# Edits to a minibinder against a Sutterellaceae protein

The target is a putative ribosomal subunit interface protein from Sutterellaceae, or possibly one domain of it.

Target sequence: MAQALQVTFHGISRSEAVEQAIQKELNDLSKFDRNLGPCHATITQEGHQTMGAYTVRVTIVASGSDLVVSRTNNDVMLAIREAFDTLRRSVKDAAEKLRGH

Starting binder sequence: QSYEFFYREYRYASRQASPGQRRQLRALFERTMRELREIERELEEVEPGDEEDEFRRYSLEFKIDILKDRFRKQVQRILAQ

Here is the predicted structure of the unmutated complex.
């Protein structure tokens, strides 16, 4: 069952590779929160050349909270990974707080 | 699979093109296919299941998506002449 995901592209055309990468990261994130809400990711190309930077902004509702993360990298796949690494830490920190350890 | 995208776009554009435009389209298609072949050669080196190679696979597939977008724009530029 796929998590609801919407990917929007600014300054570059729609890319199935980017959508698949984000979907994989979202699937991995769902292992830490079974009540994930809709996810919206925006990919923005910063500049006019093929070697420009990409900004990945991810918005997701997780366990009653709106989480927003933004990361920029020359490699779009690194920006995606970094954004979802941050989201995973937020989910794990909430779990740690509940355990009291 | 990607070859089919480029070939279909190339053939469709060629039907609408003057002889001079058609020559330009053929040259563009041949250059683009050389680039695609290089990317696909790198994809053949990717090992399924390996985390680092999976990341590289996504990056290479993104390069193909960029190549498709560039090709469409270049075709439109030729046809607008």
């Amino acid at each position: 069952m796929a998590q609801a995901l919407q990917v929007t592209f600014h300054g570059i055309s729609r890319s199935e590779a980017v959508e698949q990468a984000i979907q994989k990261e979202l699937n991995d994130l769902s292992k830490f929160d079974r009540n994930l809400g809709p996810c919206h990711a925006t990919i923005t190309q910063e500049g006019h050349q093929t070697m420009g930077a990409y900004t990945v902004r991810v918005t997701i509702v997780a366990s009653g909270s709106d989480l927003v993360v933004s990361r920029t990298n020359n490699d779009v796949m690194l920006a995606i990974r970094e954004a979802f690494d941050t989201l995973r830490r937020s989910v794990k920190d909430a779990a740690e707080k509940l355990r009291g350890h | 699979q990607s070859y089919e995208f480029f070939y279909r776009e190339y053939r469709y554009a060629s039907r609408q093109a003057s002889p001079g435009q058609r020559r330009q389209l053929r040259a563009l298609f041949e250059r683009t296919m050389r680039e695609l072949r290089e990317i696909e050669r790198e994809l053949e080196e990717v090992e399924p299941g390996d985390e680092e190679d999976e990341f590289r696979r996504y990056s290479l597939e993104f390069k193909i998506d960029i190549l498709k977008d560039r090709f469409r724009k270049q075709v439109q530029r030729i046809l607008a002449q």

Every structure described here, and every gain, loss or lack of change, is a computational estimate rather than a measurement.

## Step 1: R57Q, F62M, D65Y

These edits weakened the modelled interaction relative to the parent sequence, the best binder at any given point. On the binder's third helix, Phe62 had nestled among target Ile12, Ser15, Val18, Tyr54, Val76 and Met77. Binder Asp65 had hydrogen-bonded to target Ser15 and the Ala17 backbone, while binder Arg57 only grazed target Gln20. The variant could not be placed reliably, but losing both a hydrophobic ring and a compact hydrogen-bond acceptor was a plausible cause.

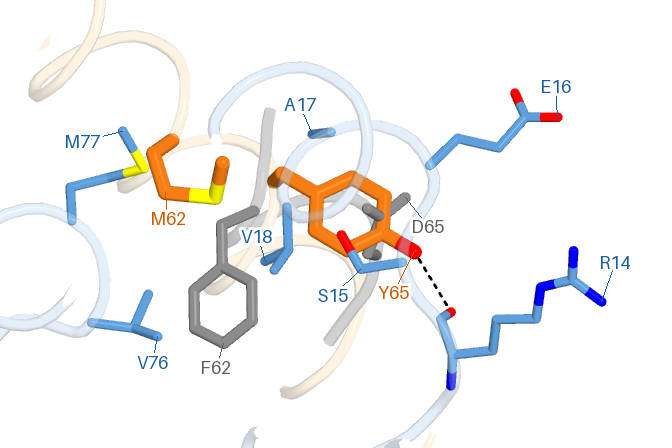
F62M and D65Y near target Ser15, Ala17, Val18 and Met77, with old side chains gray, new ones orange and target residues blue. These views use one predicted model apiece and draw its polar contacts as dashes; the description keeps to bonds found in a majority of the models.

## Step 2: F55M, S59A

The predicted effect of this pair was essentially neutral, and the parent sequence stayed. Binder Phe55 had rested against target Met77, Leu78 and Arg81, whereas Met55 merely brushed target Glu25. Binder Ala59 kept serine's faint contact with target Met77. So little changed overall that the phenylalanine's packing may have been contributing only modestly.

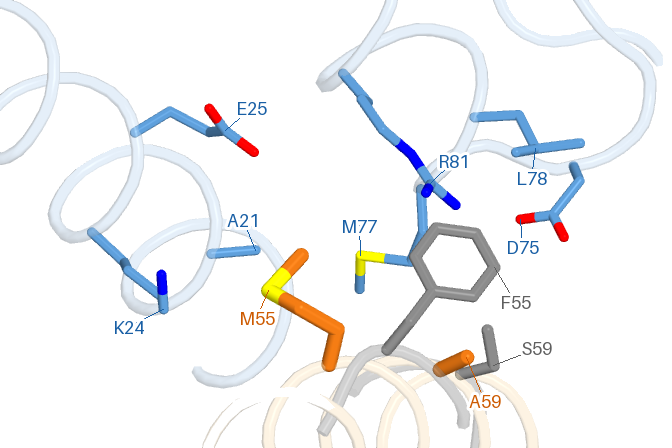
F55M and S59A beside target Glu25, Met77, Leu78 and Arg81.

## Step 3: F55L, D65W, D69H

This combination was predicted to destabilize the complex and was dropped. Besides shrinking binder Phe55, it removed the aspartates that hydrogen-bonded to target Ser13, Ser15 and Ala17. No dependable binding geometry emerged. Tryptophan at binder position 65 may have been too bulky for the target loop, although its effect was not isolated.

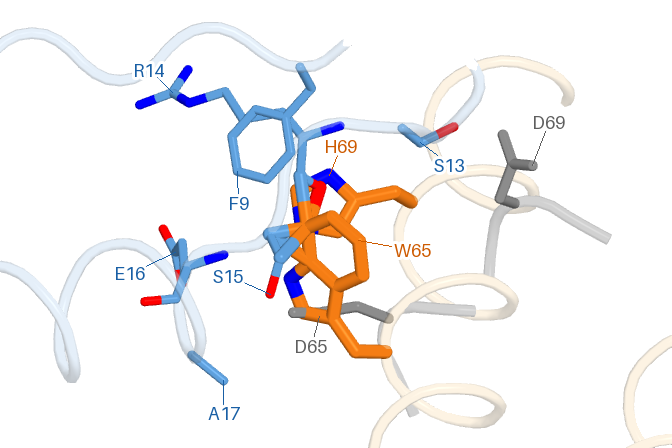
D65W and D69H beside target Ser13, Arg14, Ser15 and Ala17.

## Step 4: R57Y, Y58M, D69T

The modelled interaction became weaker with these edits, so they were discarded. Binder Tyr58 had lain across target Gln20, Ala21, Lys24 and Met77, a surface shared between two helices. That packing was altered together with binder Arg57's light contact and Asp69's hydrogen bond. With the variant's position uncertain, the contacts could not identify a culprit.

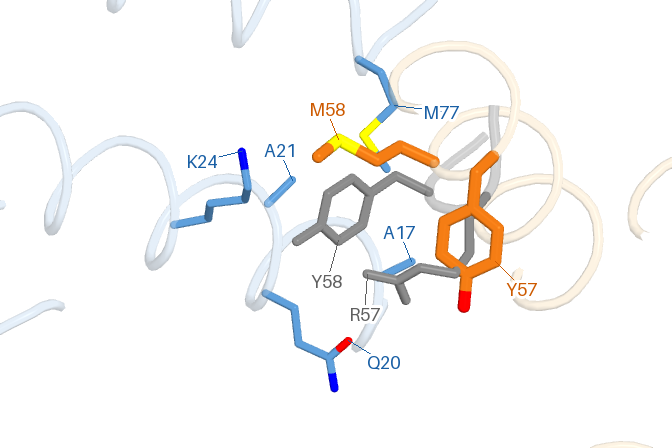
Y58M and R57Y near target Gln20, Ala21, Lys24 and Met77.

## Step 5: Y58Q, D65L, D69K

The predicted effect was negative, leaving the parent sequence in place. No trustworthy arrangement was found. Binder Gln58 would bring a polar amide to the greasy surface of target Ala21 and Met77, while binder Leu65 could not reproduce aspartate's side-chain hydrogen bonds. Either mismatch might have contributed.

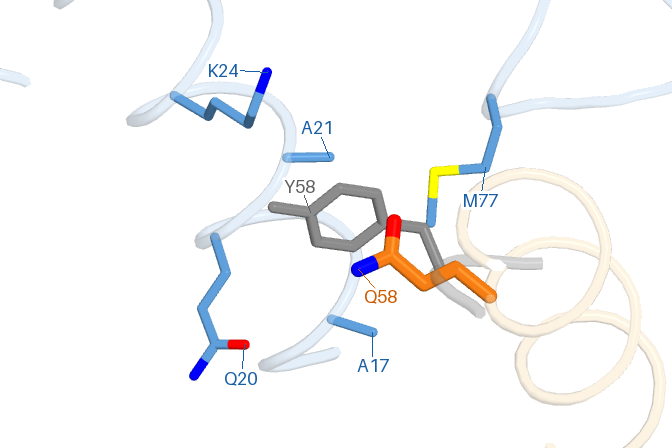
Y58Q among target Gln20, Ala21, Lys24 and Met77.

## Step 6: Y58A, F62L, D69E

Together these edits weakened the modelled interaction and were set aside. They shrank binder Tyr58 and Phe62, both neighbors of target Met77, and lengthened the acid facing target Ser13. The new contacts were unresolved, but removing both rings probably left the hydrophobic center underfilled.

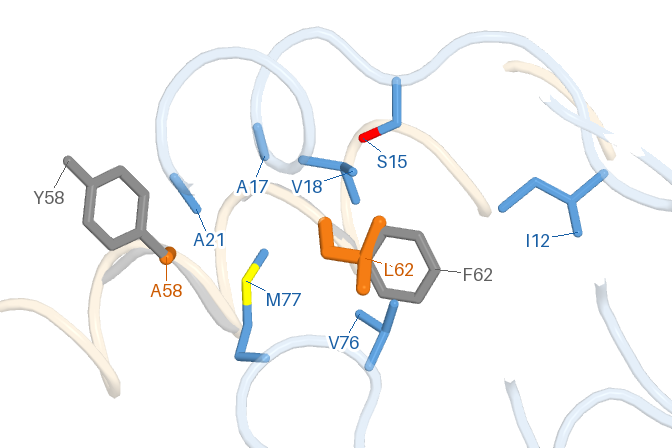
F62L and Y58A, overlaid on the earlier design's pose, near target Ile12, Val18, Ala21 and Met77.

## Step 7: E61R, F62N

The pair was predicted to destabilize the complex and was not kept. Binder Glu61 had only skimmed target Ala17 and Gln20, whereas binder Phe62 was extensively engaged. Although the variant's placement was unclear, a small polar asparagine facing target Ile12, Val18 and Val76 seemed the likelier liability.

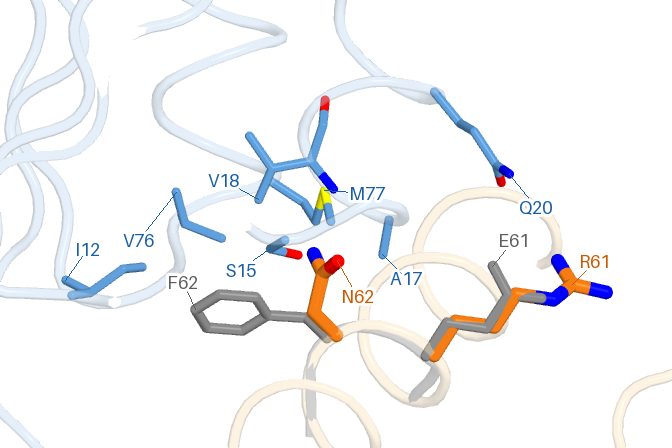
F62N and E61R, overlaid on the earlier design's pose, near target Ile12, Val18, Gln20 and Val76.

## Step 8: F55W, Y58L

The modelled interaction grew much stronger, and this variant became the parent sequence. Binder Trp55 kept phenylalanine's contacts with target Met77 and Arg81, left Leu78, and reached Ala21, Lys24 and Glu25. Binder Leu58 retained target Gln20, Ala21 and Met77 while exchanging Lys24 for Ala17. Elsewhere, binder Ile66 settled against target Ile12, and binder Glu54 eased away from target Lys24.

The edits may have been complementary, with the smaller leucine making room for an indole broad enough to span both target helices. Neither was tested alone.

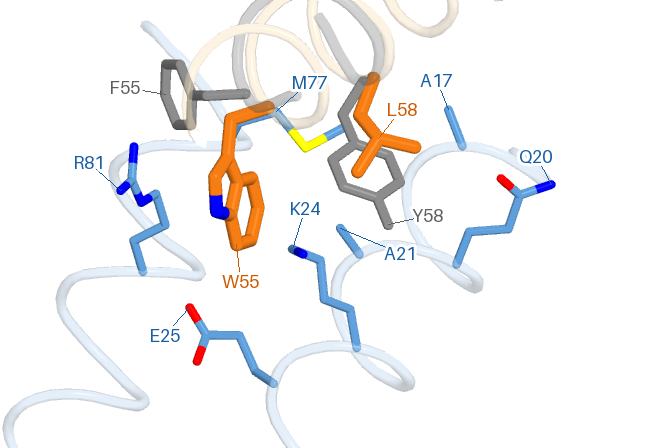
Y58L and F55W against target Ala17, Ala21, Lys24, Glu25, Met77 and Arg81.

## Step 9: L58K, E61R

These edits had a strongly negative predicted effect and were rejected. Binder Leu58 had covered target Ala17, Gln20, Ala21 and Met77, while binder Glu61 made only glancing contact. No credible pose remained. Lysine may have been costly on this largely nonpolar patch, though E61R, also present in step 7, could share the blame.

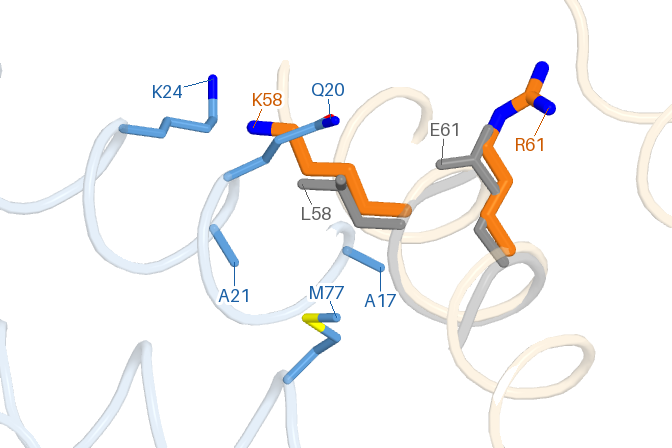
L58K and E61R, overlaid on the earlier design's pose, near target Ala17, Ala21, Lys24 and Met77.

## Step 10: E51N, S59G, D69G

This set was predicted to stabilize the complex and was carried forward. Binder Asn51 replaced glutamate's salt bridge to target Lys24 with a hydrogen bond. Binder Gly59 drew back from target Met77, and binder Gly69 gave up the hydrogen bond to target Ser13. Meanwhile, binder Asp65 picked up hydrogen bonds to the backbone of target Glu16 and Ala17.

Smaller side chains perhaps let the binder helix settle so that Asp65 met the start of the target helix, where exposed backbone NH groups welcome a carboxylate. The bond from binder Asp69 was evidently dispensable in this setting.

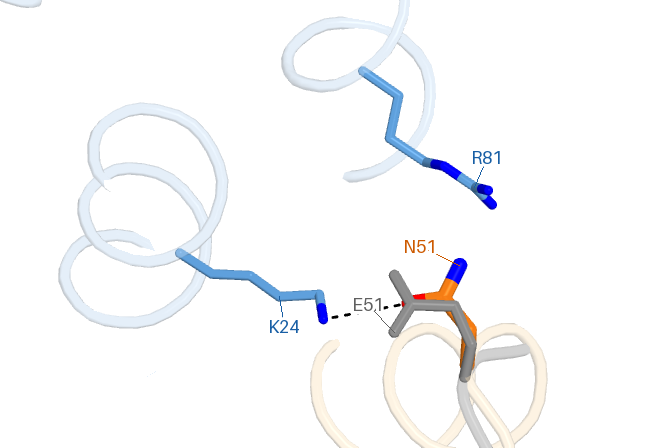
E51N with target Lys24 and Arg81.

## Step 11: N51W, L58V, F62Y

The modelled interaction was far weaker, and the parent sequence was retained. The edits removed the binder amide bonded to target Lys24, shortened the leucine over target Ala21 and Met77, and added a hydroxyl to binder Phe62. No reliable complex was obtained, so lost bonding, poorer packing and crowding all remained possible explanations.

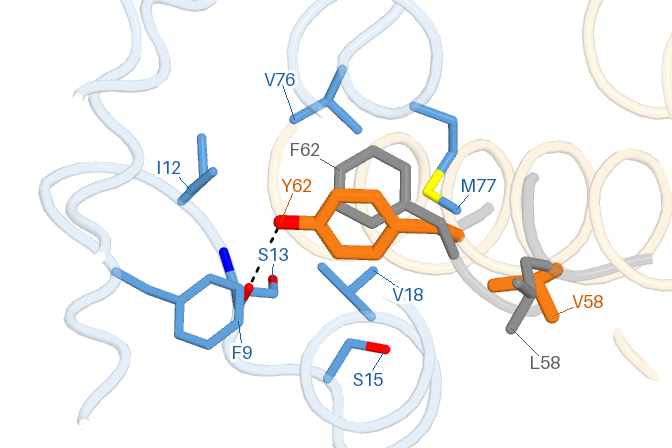
F62Y and L58V near target Ile12, Ser15, Val18, Val76 and Met77.

## Step 12: E54D, I66Q, R70N

The predicted effect was positive, making this variant the new parent sequence. Binder Ile66 had leaned on target Ile12; Gln66 instead lay against target Ser13 and hydrogen-bonded to its backbone. Binder Asp54, like the glutamate before it, scarcely reached target Lys24. Binder Asn70 lightly met target Ser13, where arginine had made no lasting contact. Glutamine's fit to the loop's exposed backbone was the most apparent explanation, though the edits were not separated.

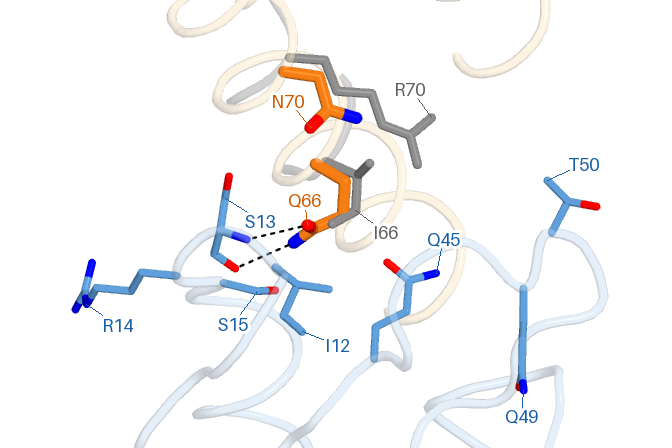
I66Q and R70N beside target Ile12, Ser13, Arg14 and Ser15.

## Step 13: L58F, G59P, F62Y

These edits were predicted to destabilize the complex greatly and were abandoned. Binder Phe58 shifted from target Ala17 toward Gln20 and Lys24, and binder Pro59 pressed against target Met77. Binder Tyr62 hydrogen-bonded to target Tyr54 and reached Met77 but lost Ile12. Binder Asp54 gained a salt bridge to target Lys24, while binder Gln66 lost its hold on target Ser13.

New contacts therefore did not ensure a better design. The larger rings may have displaced the binder from the target loop, and proline, lacking a backbone NH, may have distorted the binder helix.

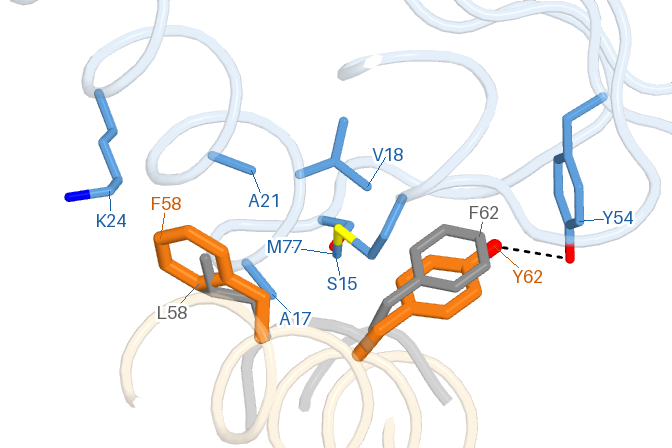
F62Y and L58F near target Val18, Ala21, Lys24, Tyr54 and Met77.

## Step 14: F62Q, D65S

The modelled interaction weakened sharply, so neither edit was adopted. The variant had no well-defined position on the target. Binder Gln62 presumably suited the hydrophobic pocket poorly, and binder Ser65 lacked aspartate's charge and reach toward target Ser15 and the Glu16 and Ala17 backbone.

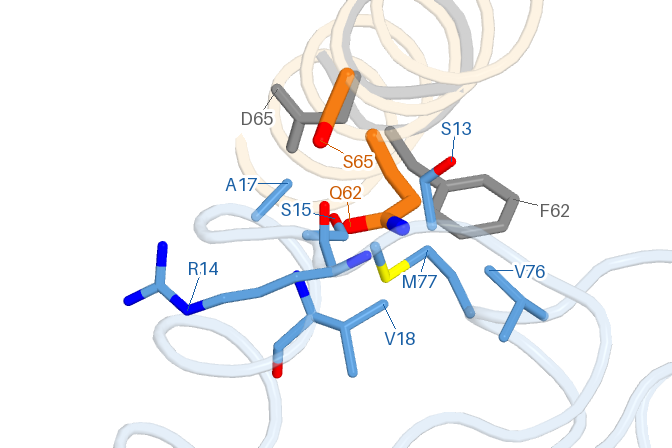
F62Q and D65S, overlaid on the earlier design's pose, near target Ser15, Ala17, Val18 and Val76.

## Step 15: E52W, W55E, F62H

A large negative effect was predicted, and the parent sequence stood. The edits eliminated binder Glu52's salt bridge to target Arg81, exchanged the broad Trp55 ring for an acid, and made the ring at binder position 62 smaller and more polar. The resulting geometry was uncertain, plausibly because both aromatic anchors changed at once.

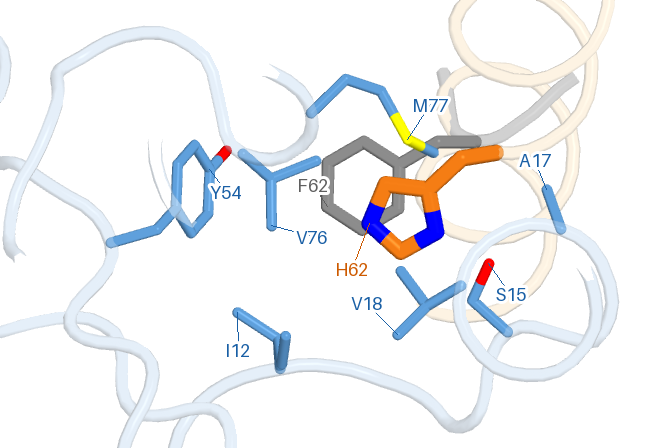
F62H, overlaid on the earlier design's pose, among target Ile12, Val18, Tyr54 and Val76.

## Step 16: N51Q, R57H, F62M

Predicted to destabilize the complex severely, these edits went no further. Binder Asn51 had bonded to target Lys24, and binder Arg57 had been marginal. No convincing pose was available to inspect. As in step 1, flexible methionine may have filled the pocket less well than binder Phe62, but both variants also altered binder Arg57.

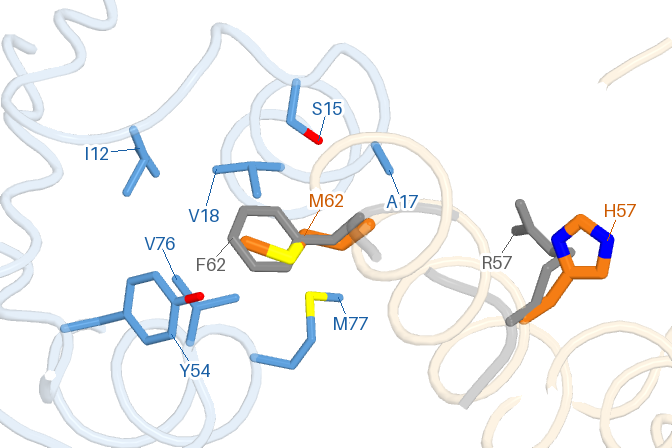
F62M and R57H with target Ile12, Val18, Tyr54, Val76 and Met77.

## Step 17: W55E, G69D

The pair made the modelled interaction much weaker and was not retained. Binder Glu55 formed a salt bridge with target Arg81 but surrendered tryptophan's contacts with Ala21, Lys24, Glu25 and Met77. Binder Asp69 restored the hydrogen bond to target Ser13, and binder Asp54 paired with target Lys24. However, binder Asn51 and Glu52 lost their bonds to target Lys24 and Arg81, and binder Asp65 sat less snugly against target Ser15. The new polar contacts apparently could not compensate for these losses, particularly the indole's packing.

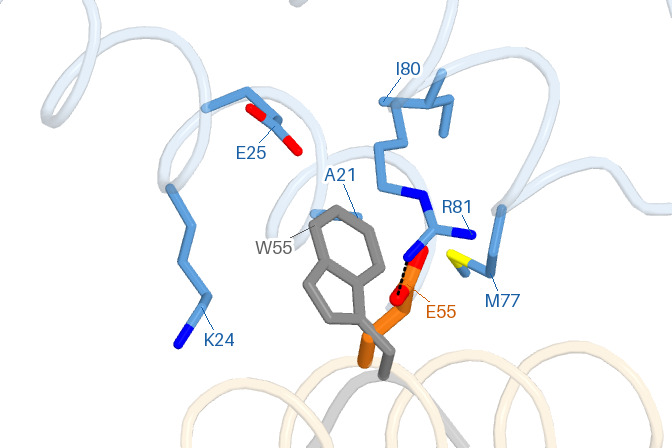
W55E beside target Ala21, Lys24, Glu25, Met77 and Arg81.

## The final design

The best design came from step 12 and combined F55W, Y58L, E51N, S59G, D69G, E54D, I66Q and R70N. Its predicted interaction was far stronger than that of the starting binder, and its interface was modelled with confidence.

Final binder sequence: QSYEFFYREYRYASRQASPGQRRQLRALFERTMRELREIERELEEVEPGDNEDDWRRLGLEFKIDQLKGNFRKQVQRILAQ

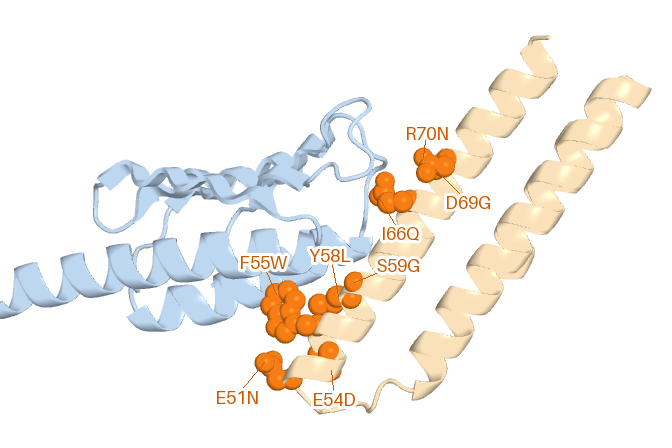
The whole final complex, with the target pale blue, the binder pale orange and side chains that differ from the start as orange spheres.

## What the target wants from a binder

The predictions favored one helix presenting a hydrophobic center with polar ends. At the center, binder position 55 did best with a broad tryptophan spanning target Ala21, Lys24, Glu25, Met77 and Arg81, paired with a compact leucine at 58 over target Ala17, Ala21 and Met77. Binder position 62 favored phenylalanine among target Ile12, Ser15, Val18, Tyr54 and Val76. Every variant replacing it fared worse, although each carried other edits.

At one end, the preferred binder residues were Asp65, bonding to target Ser15 and the Glu16 and Ala17 backbone, and Gln66, bonding to the target Ser13 backbone. At the other, binder Asn51 and Glu52 engaged target Lys24 and Arg81. Glycine at binder positions 59 and 69 was part of a favorable combination.

The predictions disfavored combinations that put polar or charged side chains at binder positions 55, 58 or 62, replaced Asp65, or brought larger rings and a proline into the center. Extra salt bridges and hydrogen bonds did not rescue designs that disturbed this central packing.